The target is an ADP-ribosylglycohydrolase family protein from Neisseriaceae.

Target sequence: MNIPQTQNEDYGFFGTVALHHDEPQELWNAAVLGIAAATGESLEDAALFLDTRHGRHFADDVVGGLLNGLDGRAAVAAAVDRWLDWSFGKELARETGLPAGTPYLHGLVVVVAACH

Starting nanobody (VHH) binder, numbered sequentially along the chain: QVQLVESGGGSVQAGGSLRLSCAASGTTSSINMYGWFRQAPGKEREGVAALKVRSGSTYYADSVKGRFTVSLDNAKNTVYLQMNSLKPEDTALYYCAAYQLRLGRSSTLYAKVYWGQGTQVTVSA

Computed backbone of the complex, before any changes:
Amino acid sequence: MNIPQTQNEDYGFFGTVALHHDEPQELWNAAVLGIAAATGESLEDAALFLDTRHGRHFADDVVGGLLNGLDGRAAVAAAVDRWLDWSFGKELARETGLPAGTPYLHGLVVVVAACH
Amino acid sequence: QVQLVESGGGSVQAGGSLRLSCAASGTTSSINMYGWFRQAPGKEREGVAALKVRSGSTYYADSVKGRFTVSLDNAKNTVYLQMNSLKPEDTALYYCAAYQLRLGRSSTLYAKVYWGQGTQVTVSA
Repeated sequence: MNIPQTQNEDYGFFGTVALHHDEPQELWNAAVLGIAAATGESLEDAALFLDTRHGRHFADDVVGGLLNGLDGRAAVAAAVDRWLDWSFGKELARETGLPAGTPYLHGLVVVVAACH
Repeated sequence: QVQLVESGGGSVQAGGSLRLSCAASGTTSSINMYGWFRQAPGKEREGVAALKVRSGSTYYADSVKGRFTVSLDNAKNTVYLQMNSLKPEDTALYYCAAYQLRLGRSSTLYAKVYWGQGTQVTVSA
């Protein structure tokens, strides 16, 4: 399997995790695979996502996991799960016409907000 | 894409039980979450239960906690809602939903939501 590389080591996901972890390439590889698996999109599209400012925000969640004592792979896995929950909650609120982040919005939004 | 077909609705006396089924077909391998929603006449649609496919985590509305259970048979791509101790206020059209995360053109994450057509549950006093 040939994992696409970051286009900018000083930006996005890679640049962010490099400030907090000795093996940013391992985290990058895990994140590309994790996002692609979670979305069903290509590895190339997952890598493009991680090179954006949204990838930087994803990296913030990974760093949070590291600071809470997770190892790198576990921190990435947890961040993927939180991003799924967060993205799901935003789209659910949009689909139902209710404000995003409402604590009791269909139960599902409350859980996503609490986990993020 | 994804098609959802609900079944198992019907009429039942208060205190009774029903099990709803939602069979998913199509490109189901990337579905991240299933949800059950309901809409009673004159009311807004509300979330009832949800299940995250990867973790198995479940979530419930306060009004149904302890009475309803959501589960998934991943081999059959079928999600269930076991409804026990039914009350007249549970009367509603129940919908299944499936959530698939996607990447957009601007490299943003968004959810695509698929809805079933609904199955009626009627609980008599």

Every structure and binding outcome here is a computed prediction, and none has been measured.

## Trial 1: Leu101 and Val113

The binder takes two substitutions in CDR3, Leu101 to Val and Val113 to Ile. Leu101 rests against target Thr39 and Leu84, while Val113 has no consistent contact.

With this pair on the binder, predicted binding is up against the starting design, and the variant becomes the current lead. Val101 keeps target Leu84, and Ile113 reaches target Phe88, Glu91 and Leu92. The pose shifts, adding hydrogen bonds from binder Tyr99 to the target's Leu84 backbone and from binder Trp115 to target Glu95. Isoleucine's extra carbon may help cover a largely nonpolar patch, though neither substitution can be credited alone.

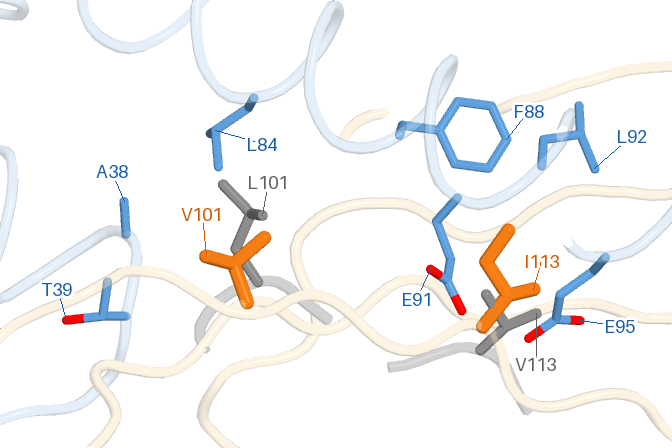
Leu101 to Val and Val113 to Ile, with old side chains gray, new ones orange and target residues, including Leu84, Phe88 and Leu92, blue. These views use one predicted model apiece and draw its polar contacts as dashes; some don't hold up in repeat predictions, and the text doesn't count them.

## Trial 2: Lys112

The substitution is binder Lys112 to Arg. The lysine only grazes target Glu91.

Compared with the current lead, the variant's predicted binding is judged equivalent, so Lys112 stays. Arginine also just brushes Glu91, and binder Leu109 loses contact with target Phe49. Exchanging positive side chains at the rim of the interface seems to matter little.

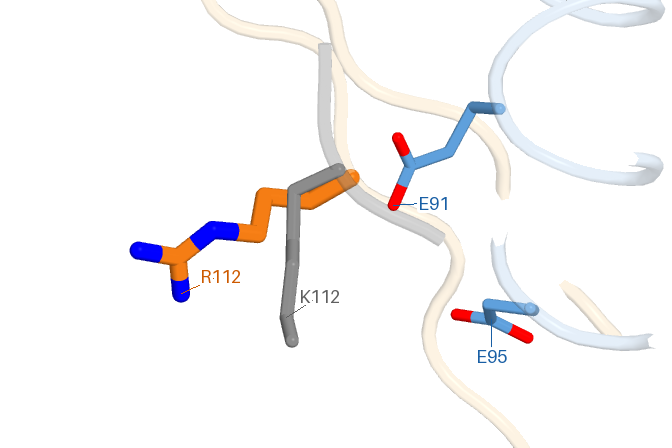
Lys112 to Arg beside target Glu91 and Glu95.

## Trial 3: Arg54 and Tyr99

This trial pairs binder Arg54 to Gly in CDR2 with Tyr99 to Val in CDR3. Arg54 lightly touches target Ala37, Ala38 and Val80. Tyr99 lies against target Leu84, Ser87 and Phe88 and hydrogen-bonds to the backbones of Leu84 and Phe88.

The variant is predicted to bind far less strongly than the current lead and is dropped. It cannot be placed reliably on the target, so there are no new contacts to interpret. Glycine may make CDR2 too flexible, or the tyrosine's contacts may be missed in this design.

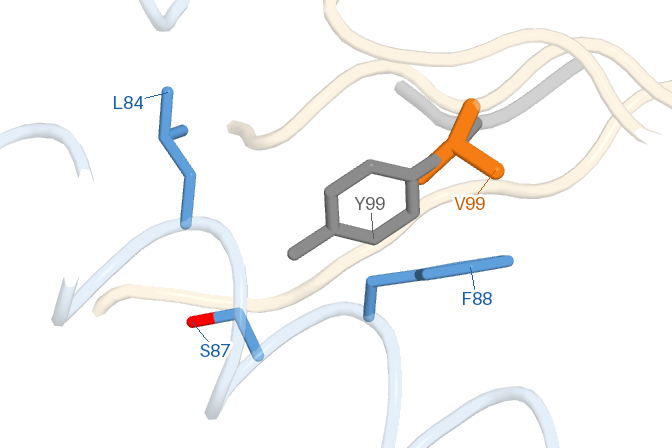
Tyr99 to Val beside target Leu84, Ser87 and Phe88.

## Trial 4: Arg54 and Leu103

The binder is altered by Arg54 to Val and Leu103 to Glu. Arg54 skims target Ala37, Ala38 and Val80. Leu103, in CDR3, nestles among target Thr39, Glu41, Asp45 and Phe49, with a backbone hydrogen bond to Glu41.

The binder's modelled grip is greatly loosened, and the current lead stands. No dependable pose emerges. Glutamate would bring a negative charge close to target Glu41 and Asp45, making repulsion a plausible cause, although Val54 may contribute.

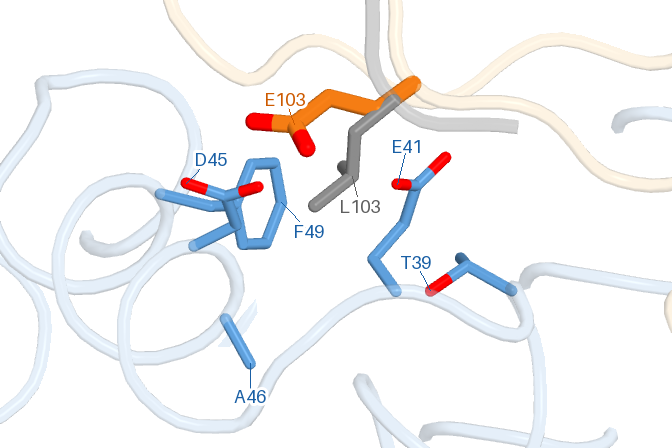
Leu103 to Glu, overlaid on the earlier design's pose, near target Thr39, Glu41, Asp45 and Phe49.

## Trial 5: Ala50 and Leu109

The binder substitutions are Ala50 to Ile in CDR2 and Leu109 to Phe in CDR3. Ala50 scarcely reaches target Leu108, while Leu109 sits against target Phe49 and Trp83.

Under this pair, predicted affinity goes up, and both join the current lead. Ile50 meets target Phe88 and Leu105, and Phe109 contacts target Phe49, His54, Trp83 and Trp86. Binder Tyr99 loses its hydrogen bond to target Leu84, and binder Ser107 stops resting on target Phe49. The larger hydrophobic side chains probably outweigh these losses by burying more nonpolar surface.

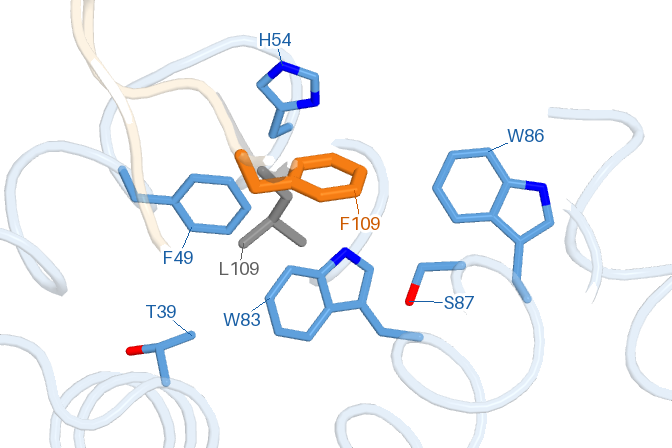
Leu109 to Phe among target Phe49, His54, Trp83 and Trp86.

## Trial 6: Thr108

Binder Thr108 to Asp changes a CDR3 residue that has only a glancing contact with target Phe49.

The substitution is evaluated for its effect on binding, and the computed call is neutral, so the current lead keeps Thr108. Aspartate merely brushes target His54. It is probably too loosely engaged for its charge to help or hurt.

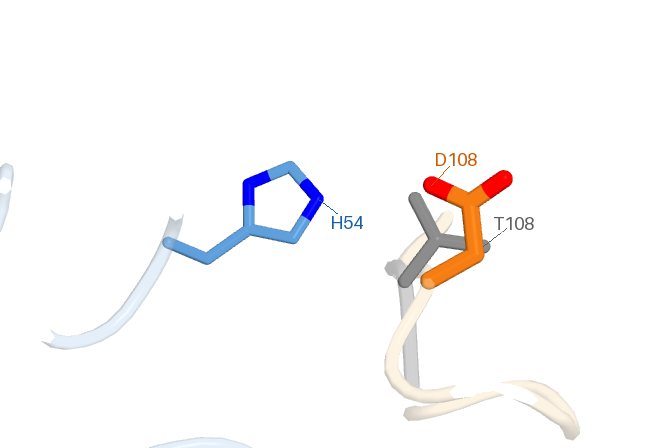
Thr108 to Asp beside target His54.

## Trial 7: Tyr99

Binder Tyr99 to Val is now tried alone. In the current lead, the tyrosine lies against target Ser87 and Phe88, hydrogen-bonding to both backbones and to the Ser87 side chain.

With Val99 on the binder, predicted binding is up, and this variant becomes the current lead. Valine touches only target Phe88, but its neighbours adjust. Binder Met33, Phe37 and Arg54 gain contacts with target Leu84, Phe88 and Ala38, respectively, while binder Asn32 and Val101 lose target Leu84 and Trp83. Binder Phe109 leaves target His54 and now lies among Ile35, Thr39, Phe49, Trp83 and Leu84.

The smaller side chain may allow a fit worth more than the lost hydrogen bonds. The large drop in trial 3 could therefore reflect Gly54, or a need for Ile50 and Phe109 alongside Val99.

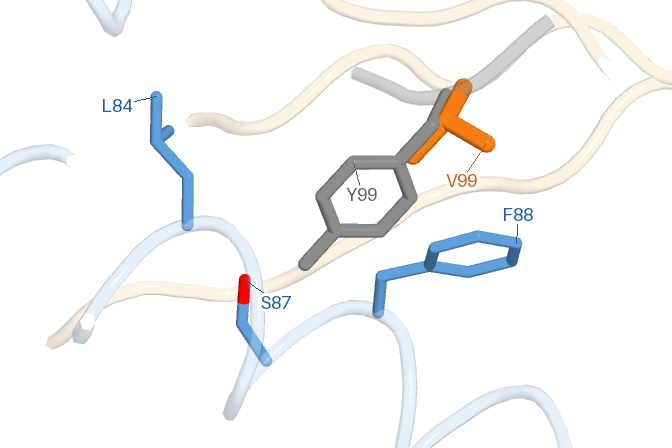
Tyr99 to Val with target Leu84, Ser87 and Phe88.

## Trial 8: Phe109

Binder Phe109 to Leu restores the starting residue. The phenylalanine occupies a pocket lined by target Ile35, Thr39, Phe49, Trp83 and Leu84.

Set against the current lead, the variant's predicted binding is judged worse, so Phe109 stays. Leucine retains only Phe49 and Trp83 of the pocket, and new contacts elsewhere, such as binder Val101 with target Ser87, do not compensate. This lone substitution isolates the value of phenylalanine, whose broad ring probably fills the space more completely.

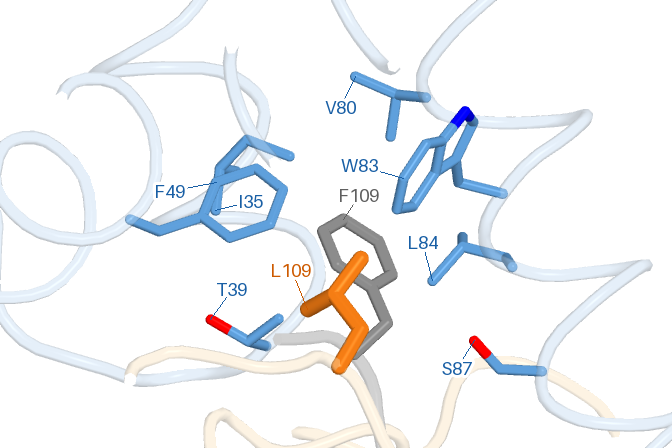
Phe109 to Leu among target Ile35, Thr39, Phe49, Trp83 and Leu84.

## Trial 9: Ile50 and Phe109

Binder Ile50 to Arg comes with Phe109 to Tyr. Ile50 touches target Phe88, Leu105 and Leu108, and Phe109 sits in its pocket.

The variant is expected to bind less strongly, leaving the current lead in place. Arg50 trades the nonpolar contacts for a salt bridge to target Asp85. Tyr109 touches target Phe49, His54 and Trp83 but misses Ile35, Thr39 and Leu84, perhaps because its hydroxyl is costly to bury. Either substitution could account for the decline.

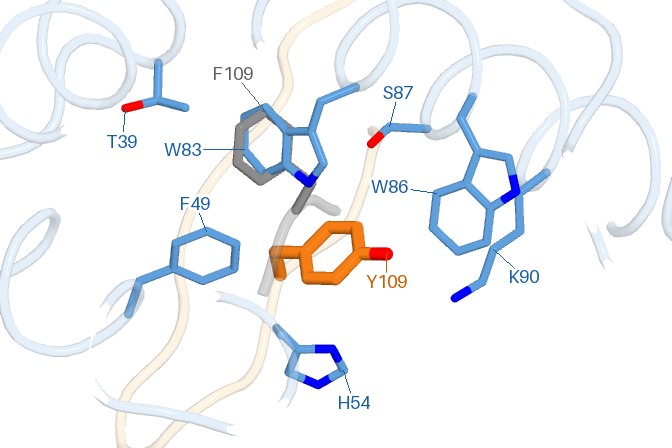
Phe109 to Tyr near target Phe49, His54 and Trp83.

## Trial 10: Lys52 and Ser107

The binder is altered by Lys52 to Thr in CDR2 and Ser107 to Arg in CDR3. Lys52 forms salt bridges with target Asp81 and Asp85, and Ser107 hydrogen-bonds to the backbone of target Phe49.

The predicted grip is loosened relative to the current lead, and neither substitution is kept. Thr52 makes no lasting contact, and Arg107 leans on target Leu48 without the serine's hydrogen bond. Binder Arg54 leaves target Ala38 to pair with Asp81, which may only partly replace the lost polar interactions.

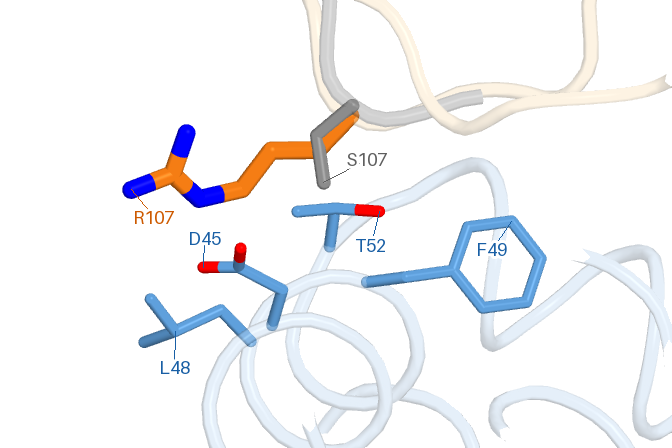
Ser107 to Arg near target Asp45, Leu48, Phe49 and Thr52.

## Trial 11: Tyr59 and Phe109

The binder substitutions are Tyr59 to Ile and Phe109 to Pro. Tyr59, in CDR2, grazes target Leu105 and His106, while Phe109 fills the pocket beside target Trp83.

Under these substitutions, computed affinity goes down, and the current lead is unchanged. Ile59 finds target Leu108. Pro109 contacts target Phe49, His54 and Trp83 but lacks the ring's reach to Ile35, Thr39 and Leu84. Proline may underfill the pocket and constrain the loop, though its effect cannot be separated from that of Ile59.

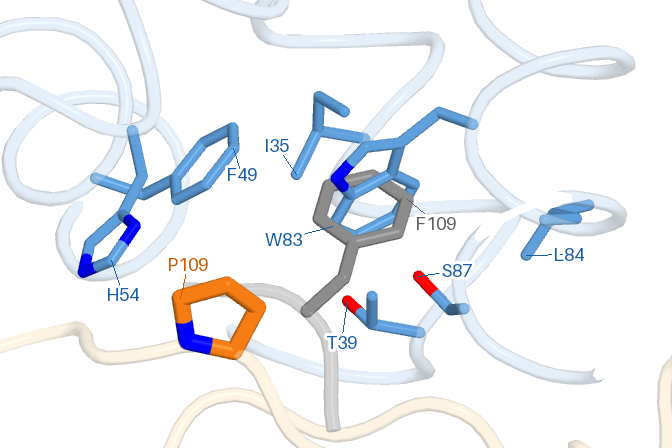
Phe109 to Pro among target Ile35, Phe49, His54 and Trp83.

## Trial 12: Ser107 and Phe109

This trial combines binder Ser107 to Gly with Phe109 to Leu. Both old residues engage target Phe49, the serine by a hydrogen bond and the phenylalanine from within the pocket.

The pair is evaluated against the current lead, and the predicted effect is strongly unfavorable, so it is discarded. Gly107 only skims target Phe49, Thr52 and His54, and Leu109 holds just target Trp83. The drop exceeds that for Leu109 alone, suggesting that serine helps anchor this stretch of CDR3 where glycine lets it wander.

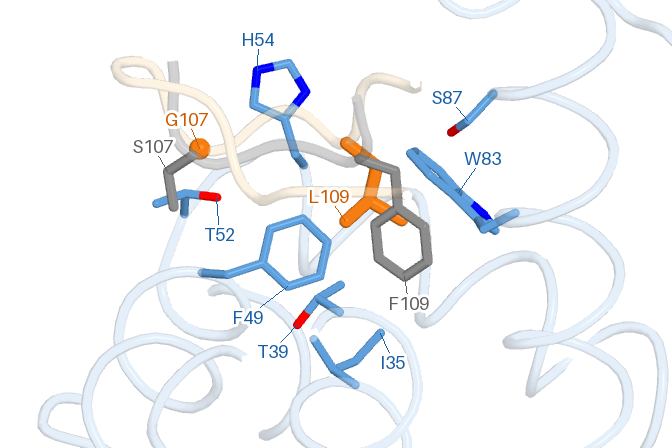
Phe109 to Leu and Ser107 to Gly near target Phe49, Thr52, His54 and Trp83.

## Trial 13: Phe109 and Ala111

Binder Phe109 to Leu is paired with Ala111 to Pro, also in CDR3. Phe109 occupies its pocket, and Ala111 rests on target Ser87.

With these on the binder, predicted binding is sharply down, and the current lead stays. Leu109 again holds only target Trp83, while Pro111 touches target Ser87 and Glu91. Farther away, binder Lys52 loses its salt bridge to target Asp81, and binder Met33 loses target Leu84. Proline's rigid backbone may compound the leucine's cost by changing how the binder sits.

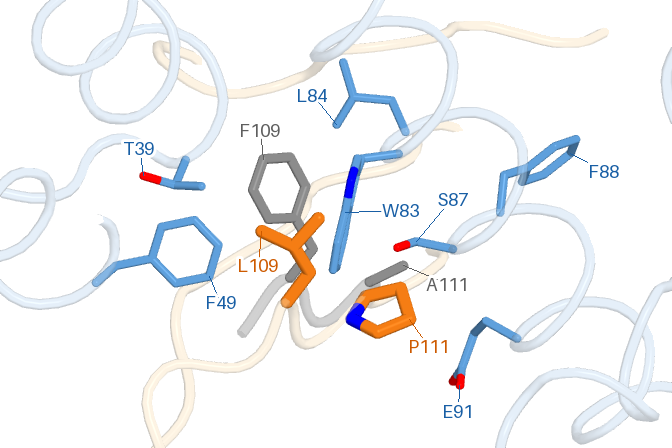
Phe109 to Leu and Ala111 to Pro near target Phe49, Trp83, Ser87 and Glu91.

## Trial 14: Arg54 and Ser107

The binder takes Arg54 to Tyr and Ser107 to Pro. Arg54 lies against target Ala38, and Ser107 hydrogen-bonds to the target's Phe49 backbone.

Weighed against the current lead, the variant's modelled binding is judged worse, and it is set aside. Tyr54 spreads over target Ala37, Ala38 and Val80, but Pro107 has no stable contact. Losing the serine's hydrogen bond may cost more than the tyrosine adds, although neither substitution is tested alone.

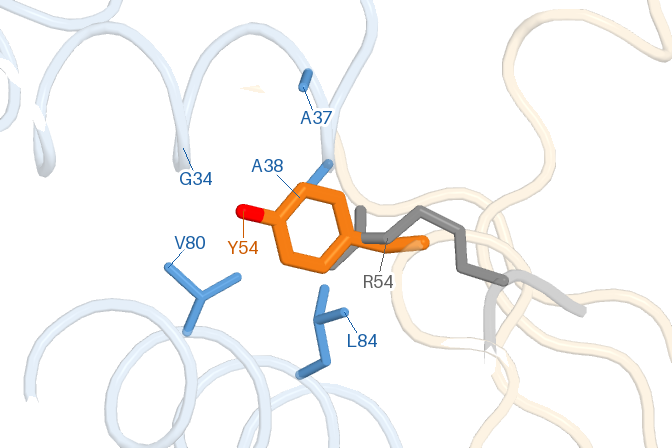
Arg54 to Tyr beside target Ala37, Ala38 and Val80.

## Trial 15: Tyr59 and Ile113

Binder Tyr59 to Ser comes with Ile113 to Leu. Tyr59 brushes target Leu105 and His106, while Ile113 lies across target Phe88, Glu91, Leu92 and Glu95.

The variant is predicted to bind less strongly than the current lead and is not kept. Ser59 has no regular partner on the target, and Leu113 touches the same residues as isoleucine. These small contact changes do not explain the result.

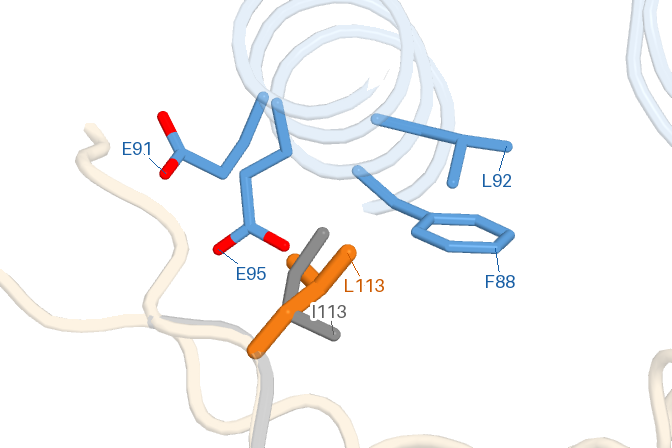
Ile113 to Leu beside target Phe88, Glu91, Leu92 and Glu95.

## What the predictions favor

The best design overall is the lead from trial 7, carrying Ala50 to Ile, Tyr99 to Val, Leu101 to Val, Leu109 to Phe and Val113 to Ile. Its interface is modelled with confidence, and its predicted binding is far better than that of the starting design.

Final sequence: QVQLVESGGGSVQAGGSLRLSCAASGTTSSINMYGWFRQAPGKEREGVAILKVRSGSTYYADSVKGRFTVSLDNAKNTVYLQMNSLKPEDTALYYCAAVQVRLGRSSTFYAKIYWGQGTQVTVSA

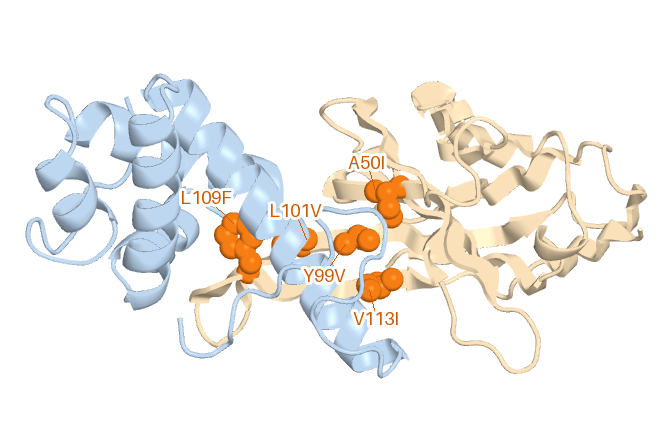
The whole final complex, with the target pale blue, the binder pale orange and side chains that differ from the start as orange spheres.

The predictions favor a hydrophobic core of well-fitted side chains. The clearest evidence is for phenylalanine at binder position 109, in the pocket around target Phe49 and Trp83, and for a compact valine at binder position 99, against target Phe88. Binder Ile50 and Ile113 join Met33 and Phe37 around that same target ring, and binder Val101 covers target Leu84, though those three substitutions each arrived with a partner.

Around this core, the favored design keeps positive charges facing the target's acids: binder Lys52 with target Asp81 and Asp85, and binder Arg102 with target Glu41. It also retains the nonpolar binder Leu103 against target Thr39 and Phe49, and hydrogen bonds from binder Asn32, Ser107 and Trp115 to target Ala38, Phe49 and Glu95, respectively.

The predictions argue against shrinking binder Phe109 to leucine. Less directly, paired substitutions on the binder warn against tyrosine at 109, arginine at 50, glutamate at 103, giving up Lys52 or Ser107, and glycine or proline at the loop positions tried.